# Substitutions in a minibinder against a bacterial CARDB domain-containing protein

The target is a CARDB domain-containing protein from bacteria.

Target sequence: MASGILGQSAPSASSNTTVYTVPSSILAVVNVMVINRSGSNPVNVRIALSGSSSPSTTEWIEYDVTVPPKGVVERTGMALQAGKRVVVYMSTGDTSVTVTGLEQSA

Starting minibinder: MSPREQMEAAKEEMMKMFDDDPDEDAYFVDDNGNMIQIGGGEDATPAQKKEHLRQLLQRRVERTLAKFEKMRAAQ

Predicted structure:
């Protein structure tokens, strides 16, 4: 894993994927970037910050935001406590998700 | 590695994730939902698009470092 990359995934369509979980005793500042690799198809993207791999309704911070072909959606500068997960859901399988950031002892 | 070095490395990895497709119309959807066209508009060369992307990512590096330091100082 490269420094400053906390998690990466190419999620399957129509399922929840956990990209990064904050380790025990860690406070993290994270950025989430979703890249739509398709040259022709938009994708609907959901992003959640949750203590579970199955987020509750209130935990989705992006819900079916449309990312155009070759587009990028981001959420940045989020502080997450130990045990919190970045969970994503995509309507297509043509995305790459990267969580970047910094971890500090808490 | 220092926090800055970590974020600069992440930036370079993110730069690699974008294609070398010079004719690609690519958009960045920011935290506020604004669509930002990479290259800043019509007629950008591939080099101009790549430089604009680098600048956008550098802004995220600086914001992340600032937030990280603020959180550390608050402990």
């Amino acid at each position: 894993m490269a420094s400053g990359i906390l998690g990466q995934s190419a999620p399957s369509a129509s399922s929840n994927t956990t990209v990064y979980t904050v380790p025990s005793s860690i406070l993290a500042v994270v950025n989430v970037m979703v890249i739509n690799r398709s040259g022709s198809n938009p994708v609907n993207v959901r992003i959640a910050l949750s203590g579970s791999s199955s987020p509750s309704t209130t935990e989705w911070i992006e819900y079916d935001v449309t990312v155009p072909p070759k587009g990028v959606v981001e959420r940045t500068g989020m502080a997450l406590q130990a045990g919190k997960r970045v969970v994503v859901y995509m309507s297509t399988g043509d995305t790459s998700v990267t969580v970047t950031g910094l971890e500090q002892s808490a | 590695m220092s926090p800055r070095e970590q974020m600069e490395a992440a930036k370079e990895e993110m730069m690699k994730m974008f294609d070398d497709d010079p004719d690609e119309d690519a958009y960045f959807v920011d935290d506020n939902g604004n669509m930002i066209q990479i290259g800043g508009g019509e007629d950008a060369t591939p080099a101009q698009k790549k430089e604009h992307l680098r600048q956008l990512l550098q802004r995220r590096v600086e914001r992340t470092l600032a937030k990280f330091e603020k959180m550390r100082a608050a402990q």

All structures and binding changes described here come from a computational model that assesses predicted interfaces, not from measurements.

## Design 1: D31E

D31E ranks worse than the starting binder. In a binder loop, D31 forms a salt bridge with target R75 and hydrogen bonds to target T76, including its backbone. Glutamate keeps the charge but only grazes target E62 and R75, and binder V29 loses its backbone hydrogen bond to target E74. The longer side chain probably cannot hold the same geometry. The starting binder remains the baseline.

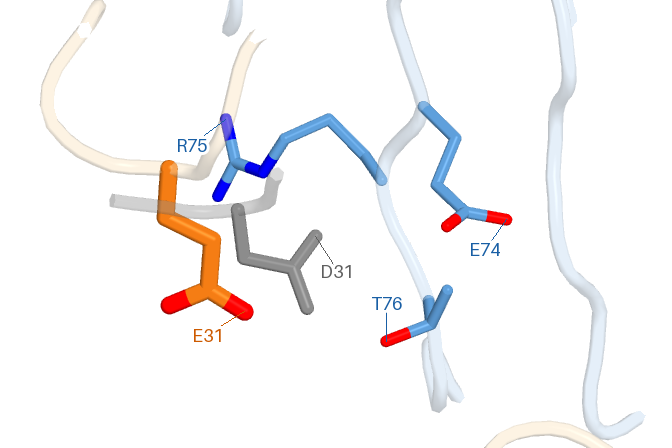
D31E near target E74, R75 and T76, with the old side chain gray, the new one orange and target residues blue. Each close-up shows one of several predicted models, with close polar atoms joined by dashes; the text follows the consensus of the predictions, so the two can differ.

## Design 2: R72Q

R72Q is predicted to be advantageous and becomes the baseline. The substitution removes a positive charge from the binder's second helix, but arginine and glutamine both make only marginal contact with target Q104. Elsewhere, binder A10 gains a backbone hydrogen bond to target S3, while packing on target K70 and M33 is reduced. The local contacts do not explain the gain.

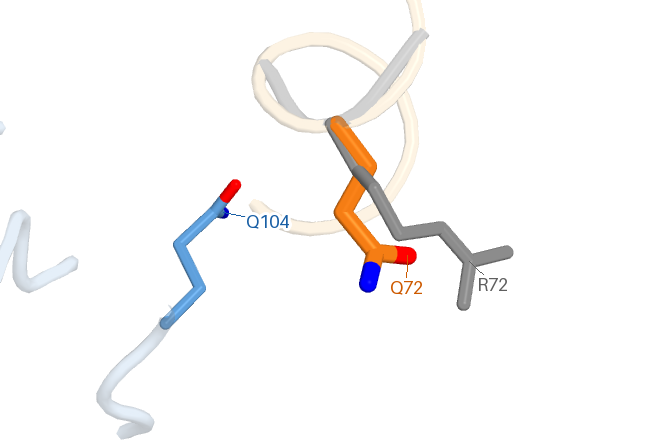
R72Q beside target Q104.

## Design 3: F28Y

With F28Y, the binder is predicted to bind much more weakly, so the substitution is set aside. F28, on the binder's first strand, rests against target M33, V72 and E74. Tyrosine adds a hydrogen bond to E74 but leaves M33, and the new bond between binder A10 and target S3 disappears. The hydroxyl may shift the ring unfavorably in this setting, although these changes hardly account for so large a drop.

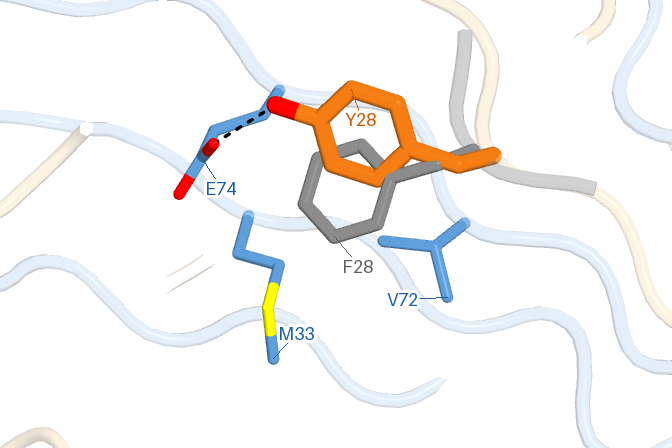
F28Y among target M33, V72 and E74.

## Design 4: D31S

D31S ranks worse, and aspartate stays. Serine removes a negative charge lying close to target E74, but gives up the salt bridge to target R75 and the hydrogen bonds to target T76. As with glutamate, the backbone bond between binder V29 and target E74 is lost, and binder D19 also parts from target K70. Together, the two substitutions suggest that position 31 needs both the charge and the length of aspartate.

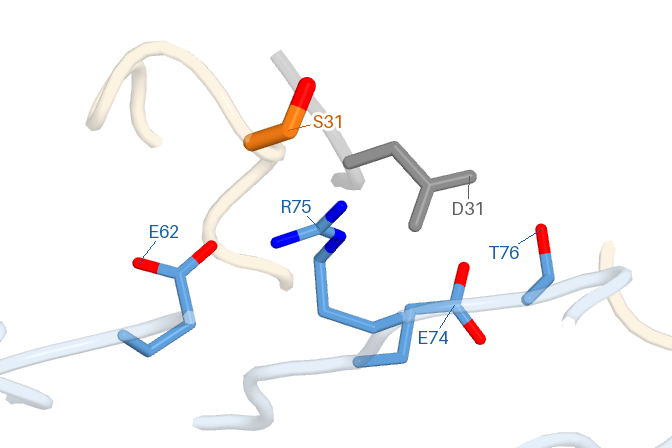
D31S with target E62, E74, R75 and T76.

## Design 5: M7Y + D31E + T64I

M7Y + D31E + T64I is predicted to be severely damaging and is dropped. In the baseline, binder M7 in the first helix lies on target G101 and L102, while binder T64 in the second contacts target V29 and hydrogen-bonds to target N31. Isoleucine cannot form that side-chain bond, tyrosine adds bulk, and D31E is already unfavorable alone. The model finds no reliable binding arrangement, so the contributions cannot be separated.

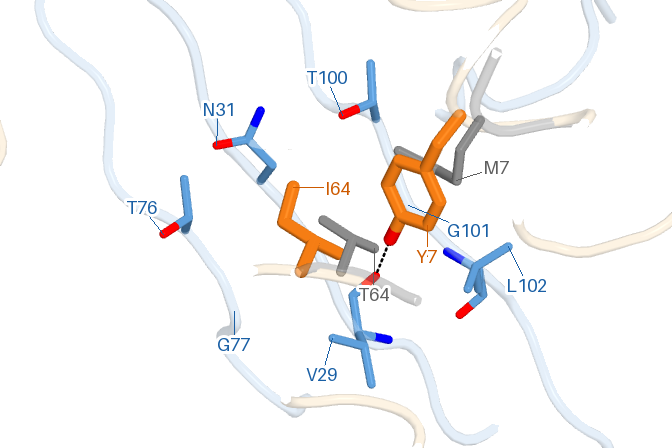
M7Y and T64I, with target V29, N31, G101 and L102 among the residues drawn.

## Design 6: F68M + M71V + Q75Y

F68M + M71V + Q75Y ranks far below the baseline and is discarded. All three sit toward the binder's C-terminus. M68 keeps most of the phenylalanine's contacts but loses target E103. V71 reaches only target L27, whereas methionine also covers target V29, A79 and Q104. Y75 forfeits the hydrogen bonds to target Q104 and S105. Thinner coverage of this patch may be responsible, but no single substitution can be blamed.

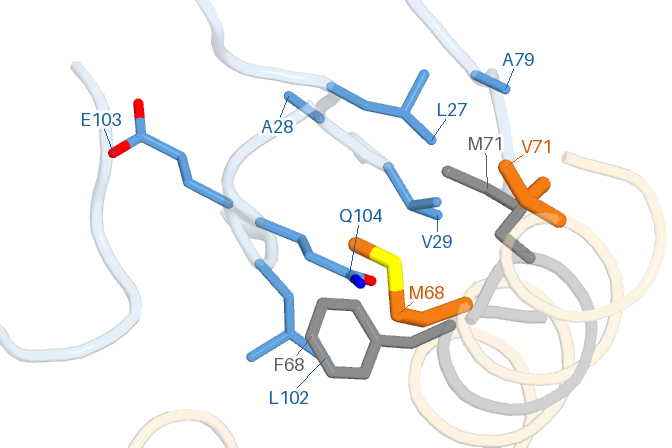
F68M and M71V facing target L27, V29, A79 and L102 to Q104.

## Design 7: A10H + M14L + Y27F

The A10H + M14L + Y27F design is predicted to bind far more weakly and is not kept. In the baseline's first helix, A10 fits against target G4, I5 and T100, and M14 against target M33, T98 and T100. Binder Y27 pairs with target V72 through its backbone, which phenylalanine could also do. Crowding by histidine or branched leucine is plausible, but the complex is modelled too uncertainly to tell.

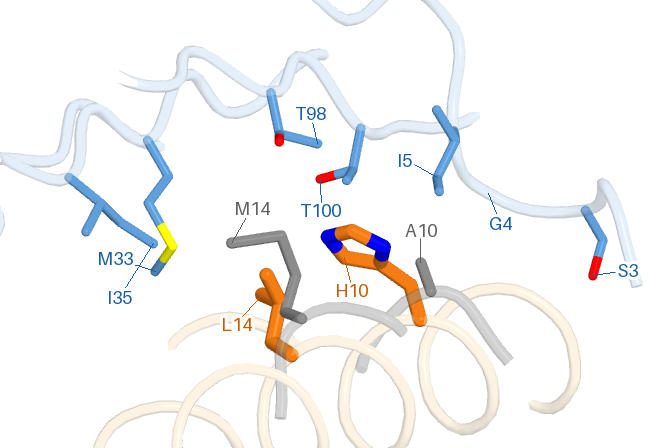
A10H and M14L near target G4, I5, M33, T98 and T100.

## Design 8: R60Y

R60Y ranks much worse, leaving the baseline unchanged. R60, in the binder's second helix, forms a salt bridge with target E74. With tyrosine, no dependable placement of the binder emerges, so there are no new contacts to compare. A broad, rigid ring may fit poorly in space occupied by a flexible chain, and the result does not show that the charge itself is needed.

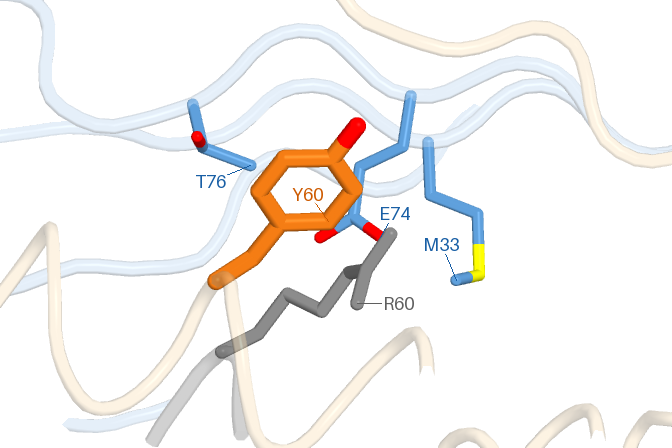
R60Y beside target M33, E74 and T76.

## Design 9: L57G

L57G is predicted to tighten binding and is carried forward. L57, in the second helix, contacts target M33, whereas glycine makes no lasting contact. Nearby, binder R60 now lies against target N31 and T76, and binder R63 hydrogen-bonds to the T76 backbone. Glycine usually destabilizes helices, so the gain may be indirect, arising from how the helix settles on the target.

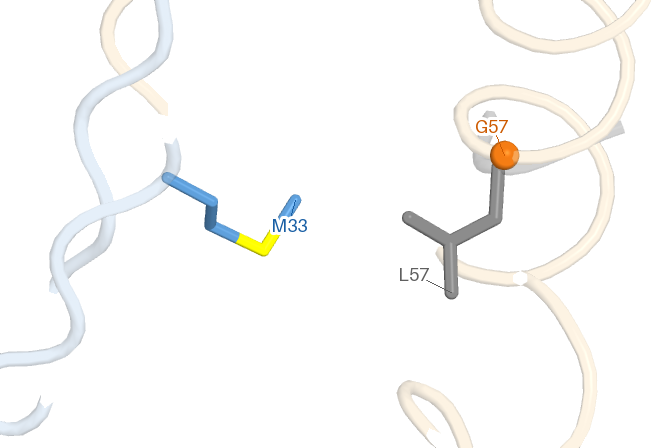
L57G opposite target M33.

## Design 10: G57L + R60M

G57L + R60M ranks better still and becomes the baseline. The restored leucine only brushes target M33 and E74. M60 keeps the packing on target N31 and T76 without the salt bridge to E74, while binder F28 loses contact with target M33. This sequence differs from design 2 only by R60M, so methionine accounts for the net gain over that design. A flexible, uncharged chain appears to suit the site better than arginine or tyrosine.

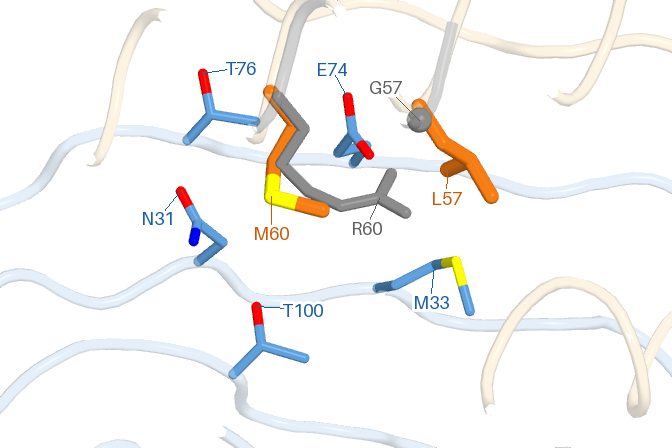
G57L and R60M with target N31, M33, E74, T76 and T100.

## Design 11: D20P + F28Y + V29I

D20P + F28Y + V29I is predicted to be advantageous, and all three substitutions enter the baseline. On the binder's first strand, I29 keeps the backbone hydrogen bonds to target V72 and E74 and extends its packing from target V73 to V65 and V67, a hydrophobic patch suited to the extra carbon. Y28 again hydrogen-bonds to E74. Loop position 20 has no steady contact before or after, but neighboring binder D19 gains a backbone hydrogen bond to target K70.

F28Y alone is strongly damaging in design 3, so either its effect depends on context or the other substitutions outweigh it. None of the three can be credited individually.

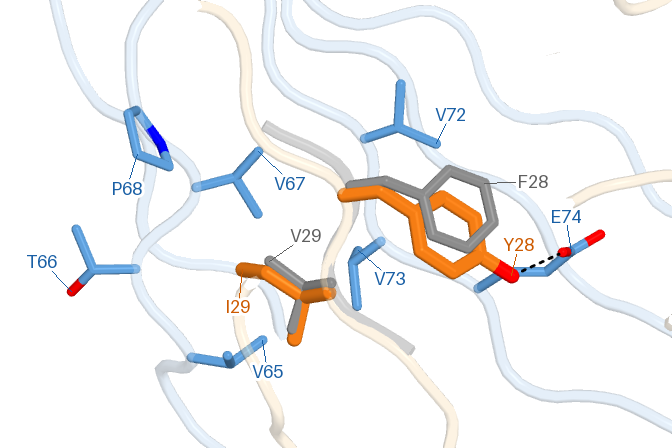
F28Y and V29I alongside target V65 to P68 and V72 to E74.

## Design 12: A9S

A9S is predicted to be tolerated, with essentially no change, and is not adopted. A9, in the first helix, just reaches target S3, and serine makes no persistent contact. The position appears too peripheral for an added hydroxyl to matter.

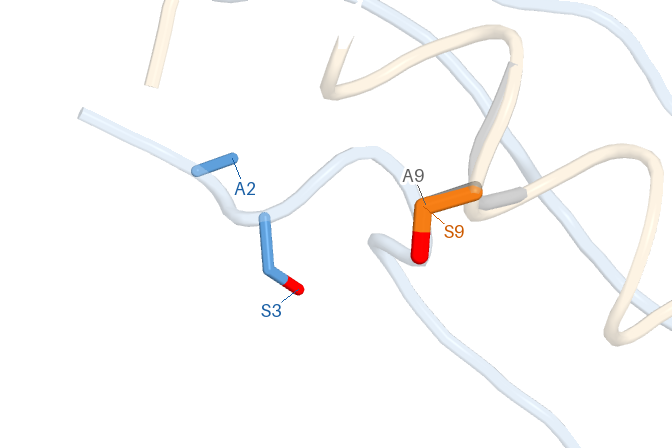
A9S near target A2 and S3.

## Design 13: Q72M

Q72M ranks about level with the baseline, which keeps glutamine. Methionine turns a glancing contact with target Q104 into closer packing, and binder M71 gains contact with target A28. However, binder Q75 loses its hydrogen bond to the target S105 backbone. These changes may offset one another or simply carry little weight.

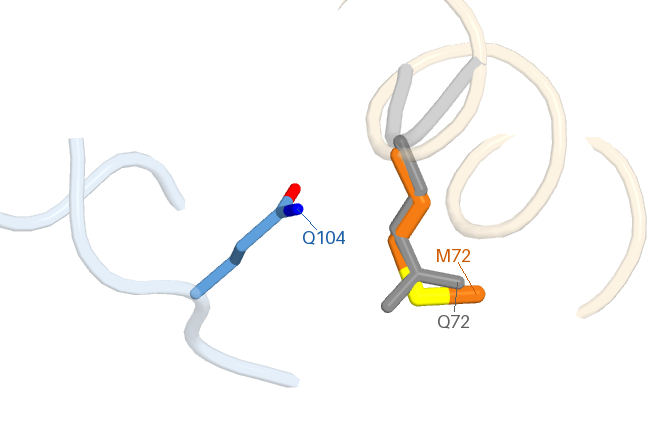
Q72M next to target Q104.

## Design 14: F68Y

Predicted binding is about the same with F68Y, so phenylalanine stays. In the second helix, F68 covers target V29, L102, E103 and Q104. Tyrosine retains L102 and Q104, loses the other contacts, and gains a hydrogen bond to Q104 involving backbone atoms. The site seems to accept some exchange of packing for a polar interaction.

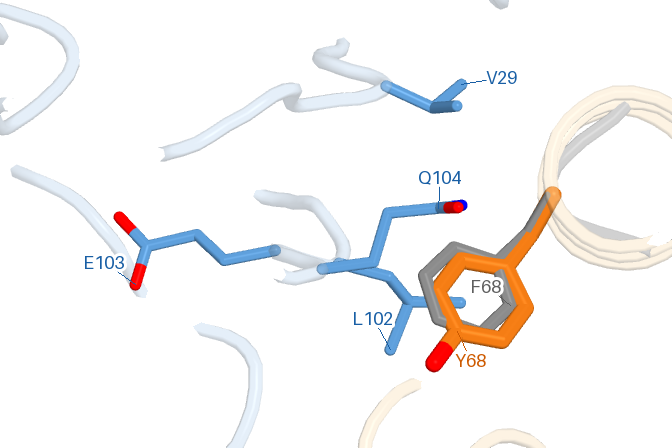
F68Y over target V29, L102, E103 and Q104.

## Design 15: I38S

I38S is predicted to be strongly damaging and is rejected. I38, in a binder loop, has only slight contact with target V72, and serine has no steady contact, so the direct loss is small. Farther away, binder D19 loses its salt bridge and backbone hydrogen bond to target K70, and binder A10 leaves target I5. Isoleucine may support the binder's own fold, holding other residues in position.

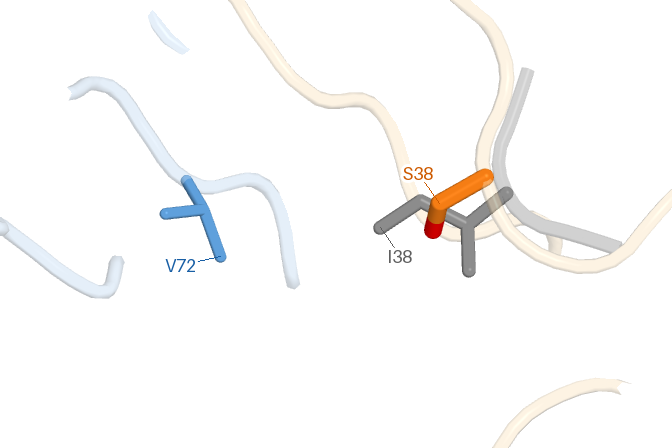
I38S near target V72.

## Design 16: A10F + Y27L + Q75V

A10F + Y27L + Q75V ranks far worse and is not retained. F10 contacts target I5 and T100 but no longer G4, suggesting that the ring cannot sit as close as alanine. L27 preserves the backbone pairing with target V72 and adds contact with target P68. V75 cannot make glutamine's hydrogen bonds to target Q104 and S105. Binder D19 again disengages from target K70. Several of these changes could contribute.

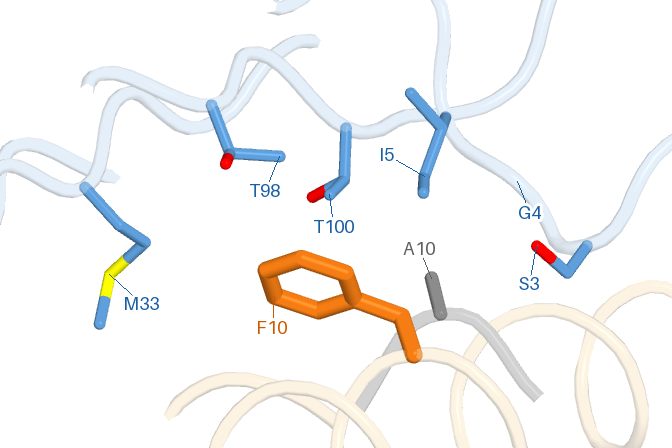
A10F, with target G4, I5 and T100 among the surrounding residues.

## Design 17: M71Q

M71Q is predicted to be tolerated but brings no gain, so methionine remains. M71, in the second helix, contacts target L27, V29 and Q104, whereas glutamine keeps only L27. Binder F68 also loses packing on target V29 and E103, while gaining a hydrogen bond to Q104. Full hydrophobic coverage at position 71 therefore seems dispensable.

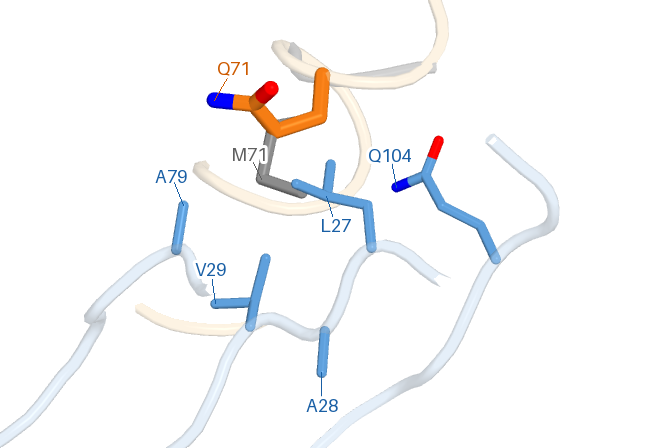
M71Q facing target L27, A28, V29, A79 and Q104.

## Design 18: R63G + F68S + Q75H

R63G + F68S + Q75H ranks about the same as the baseline, which stands. G63 loses arginine's hydrogen bond to target T76 and its packing on T76 and G77. S68 touches only target L102, and H75 gives up the hydrogen bonds to target Q104 and S105. The contacts do not explain why so much loss costs so little, but these side chains appear not to be essential anchors.

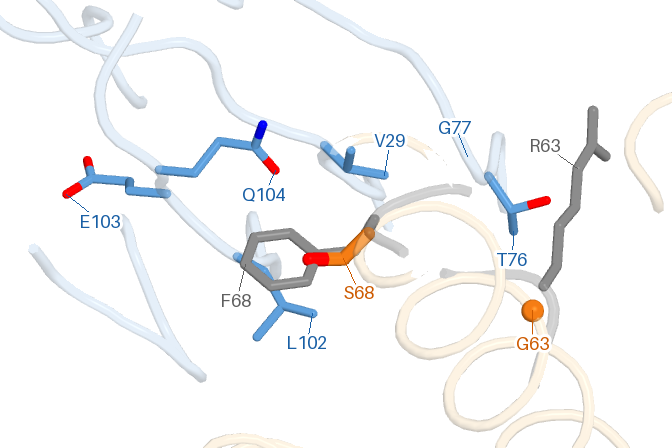
R63G and F68S near target V29, T76, G77 and L102 to Q104.

## Design 19: A10N + R63A + F68T

A10N + R63A + F68T is predicted to bind much more weakly and is not carried forward. N10 keeps contact with target G4 and T100 but loses I5. A63 touches target T76 without a hydrogen bond, T68 only skims target V29, L102 and Q104, and binder D19 loses its bonds to target K70. Since design 18 tolerates small residues at 63 and 68, A10N is the likeliest cause, although it is not tested alone.

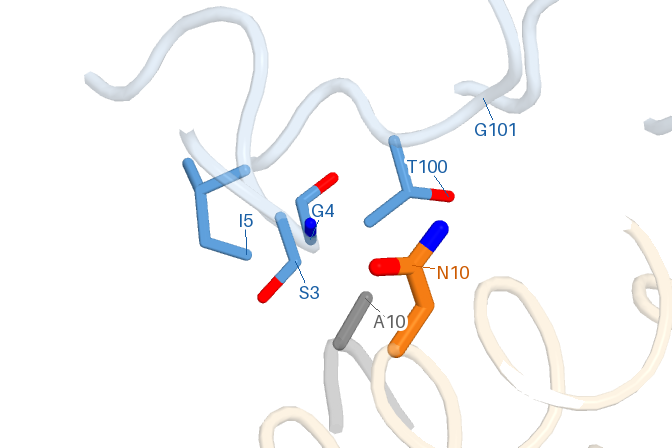
A10N beside target S3, G4, I5, T100 and G101.

## The resulting binder

Design 11 is the best overall. It carries D20P + F28Y + V29I + R60M + R72Q, ranks far better than the starting binder, and has a confidently predicted interface.

Final sequence: MSPREQMEAAKEEMMKMFDPDPDEDAYYIDDNGNMIQIGGGEDATPAQKKEHLRQLLQRMVERTLAKFEKMQAAQ

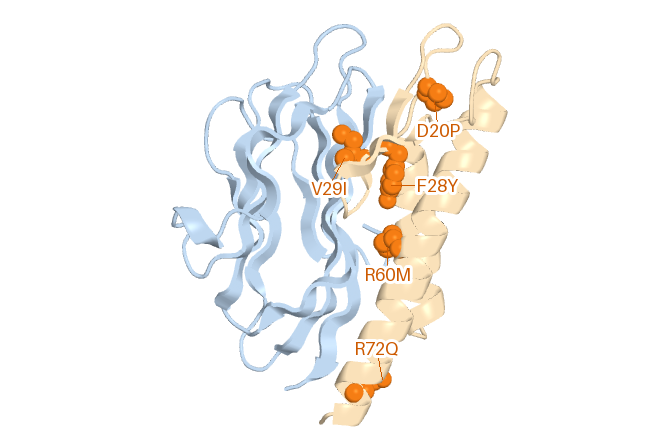
The final complex, with the target pale blue, the binder pale orange and side chains that differ from the start as orange spheres.

## What the predictions favor against this target

The predictions favor a binder strand that pairs through positions 27 and 29 with the backbone of target V72 and E74. A branched hydrophobic residue at 29 suits target V65, V67 and V73. Position 28 is aromatic throughout, with tyrosine succeeding only alongside other substitutions. Just beyond the strand, aspartate at 31 engages target R75 and T76, and neither glutamate nor serine replaces it well. Binder D19 pairs with target K70, and each design seen to lose that salt bridge ranks worse, although none changes D19 itself.

On the first helix, the predictions favor keeping alanine at 10, close against target G4, I5 and T100. Every larger residue tried there belongs to a much worse design, though always in combination. Methionines at 7 and 14 cover target L102, M33 and T100, but neither is tested alone. On the second helix, flexible, uncharged methionine is preferred at 60, against target N31, E74 and T76, and glutamine or methionine suits 72. Positions 63, 68, 71 and 75 accept some substitutions despite their contacts, but not every combination.

The changes to avoid are replacing D31, placing tyrosine at 60, probably enlarging A10, and exchanging hydrophobic I38 for a small polar residue, even though it scarcely meets the target.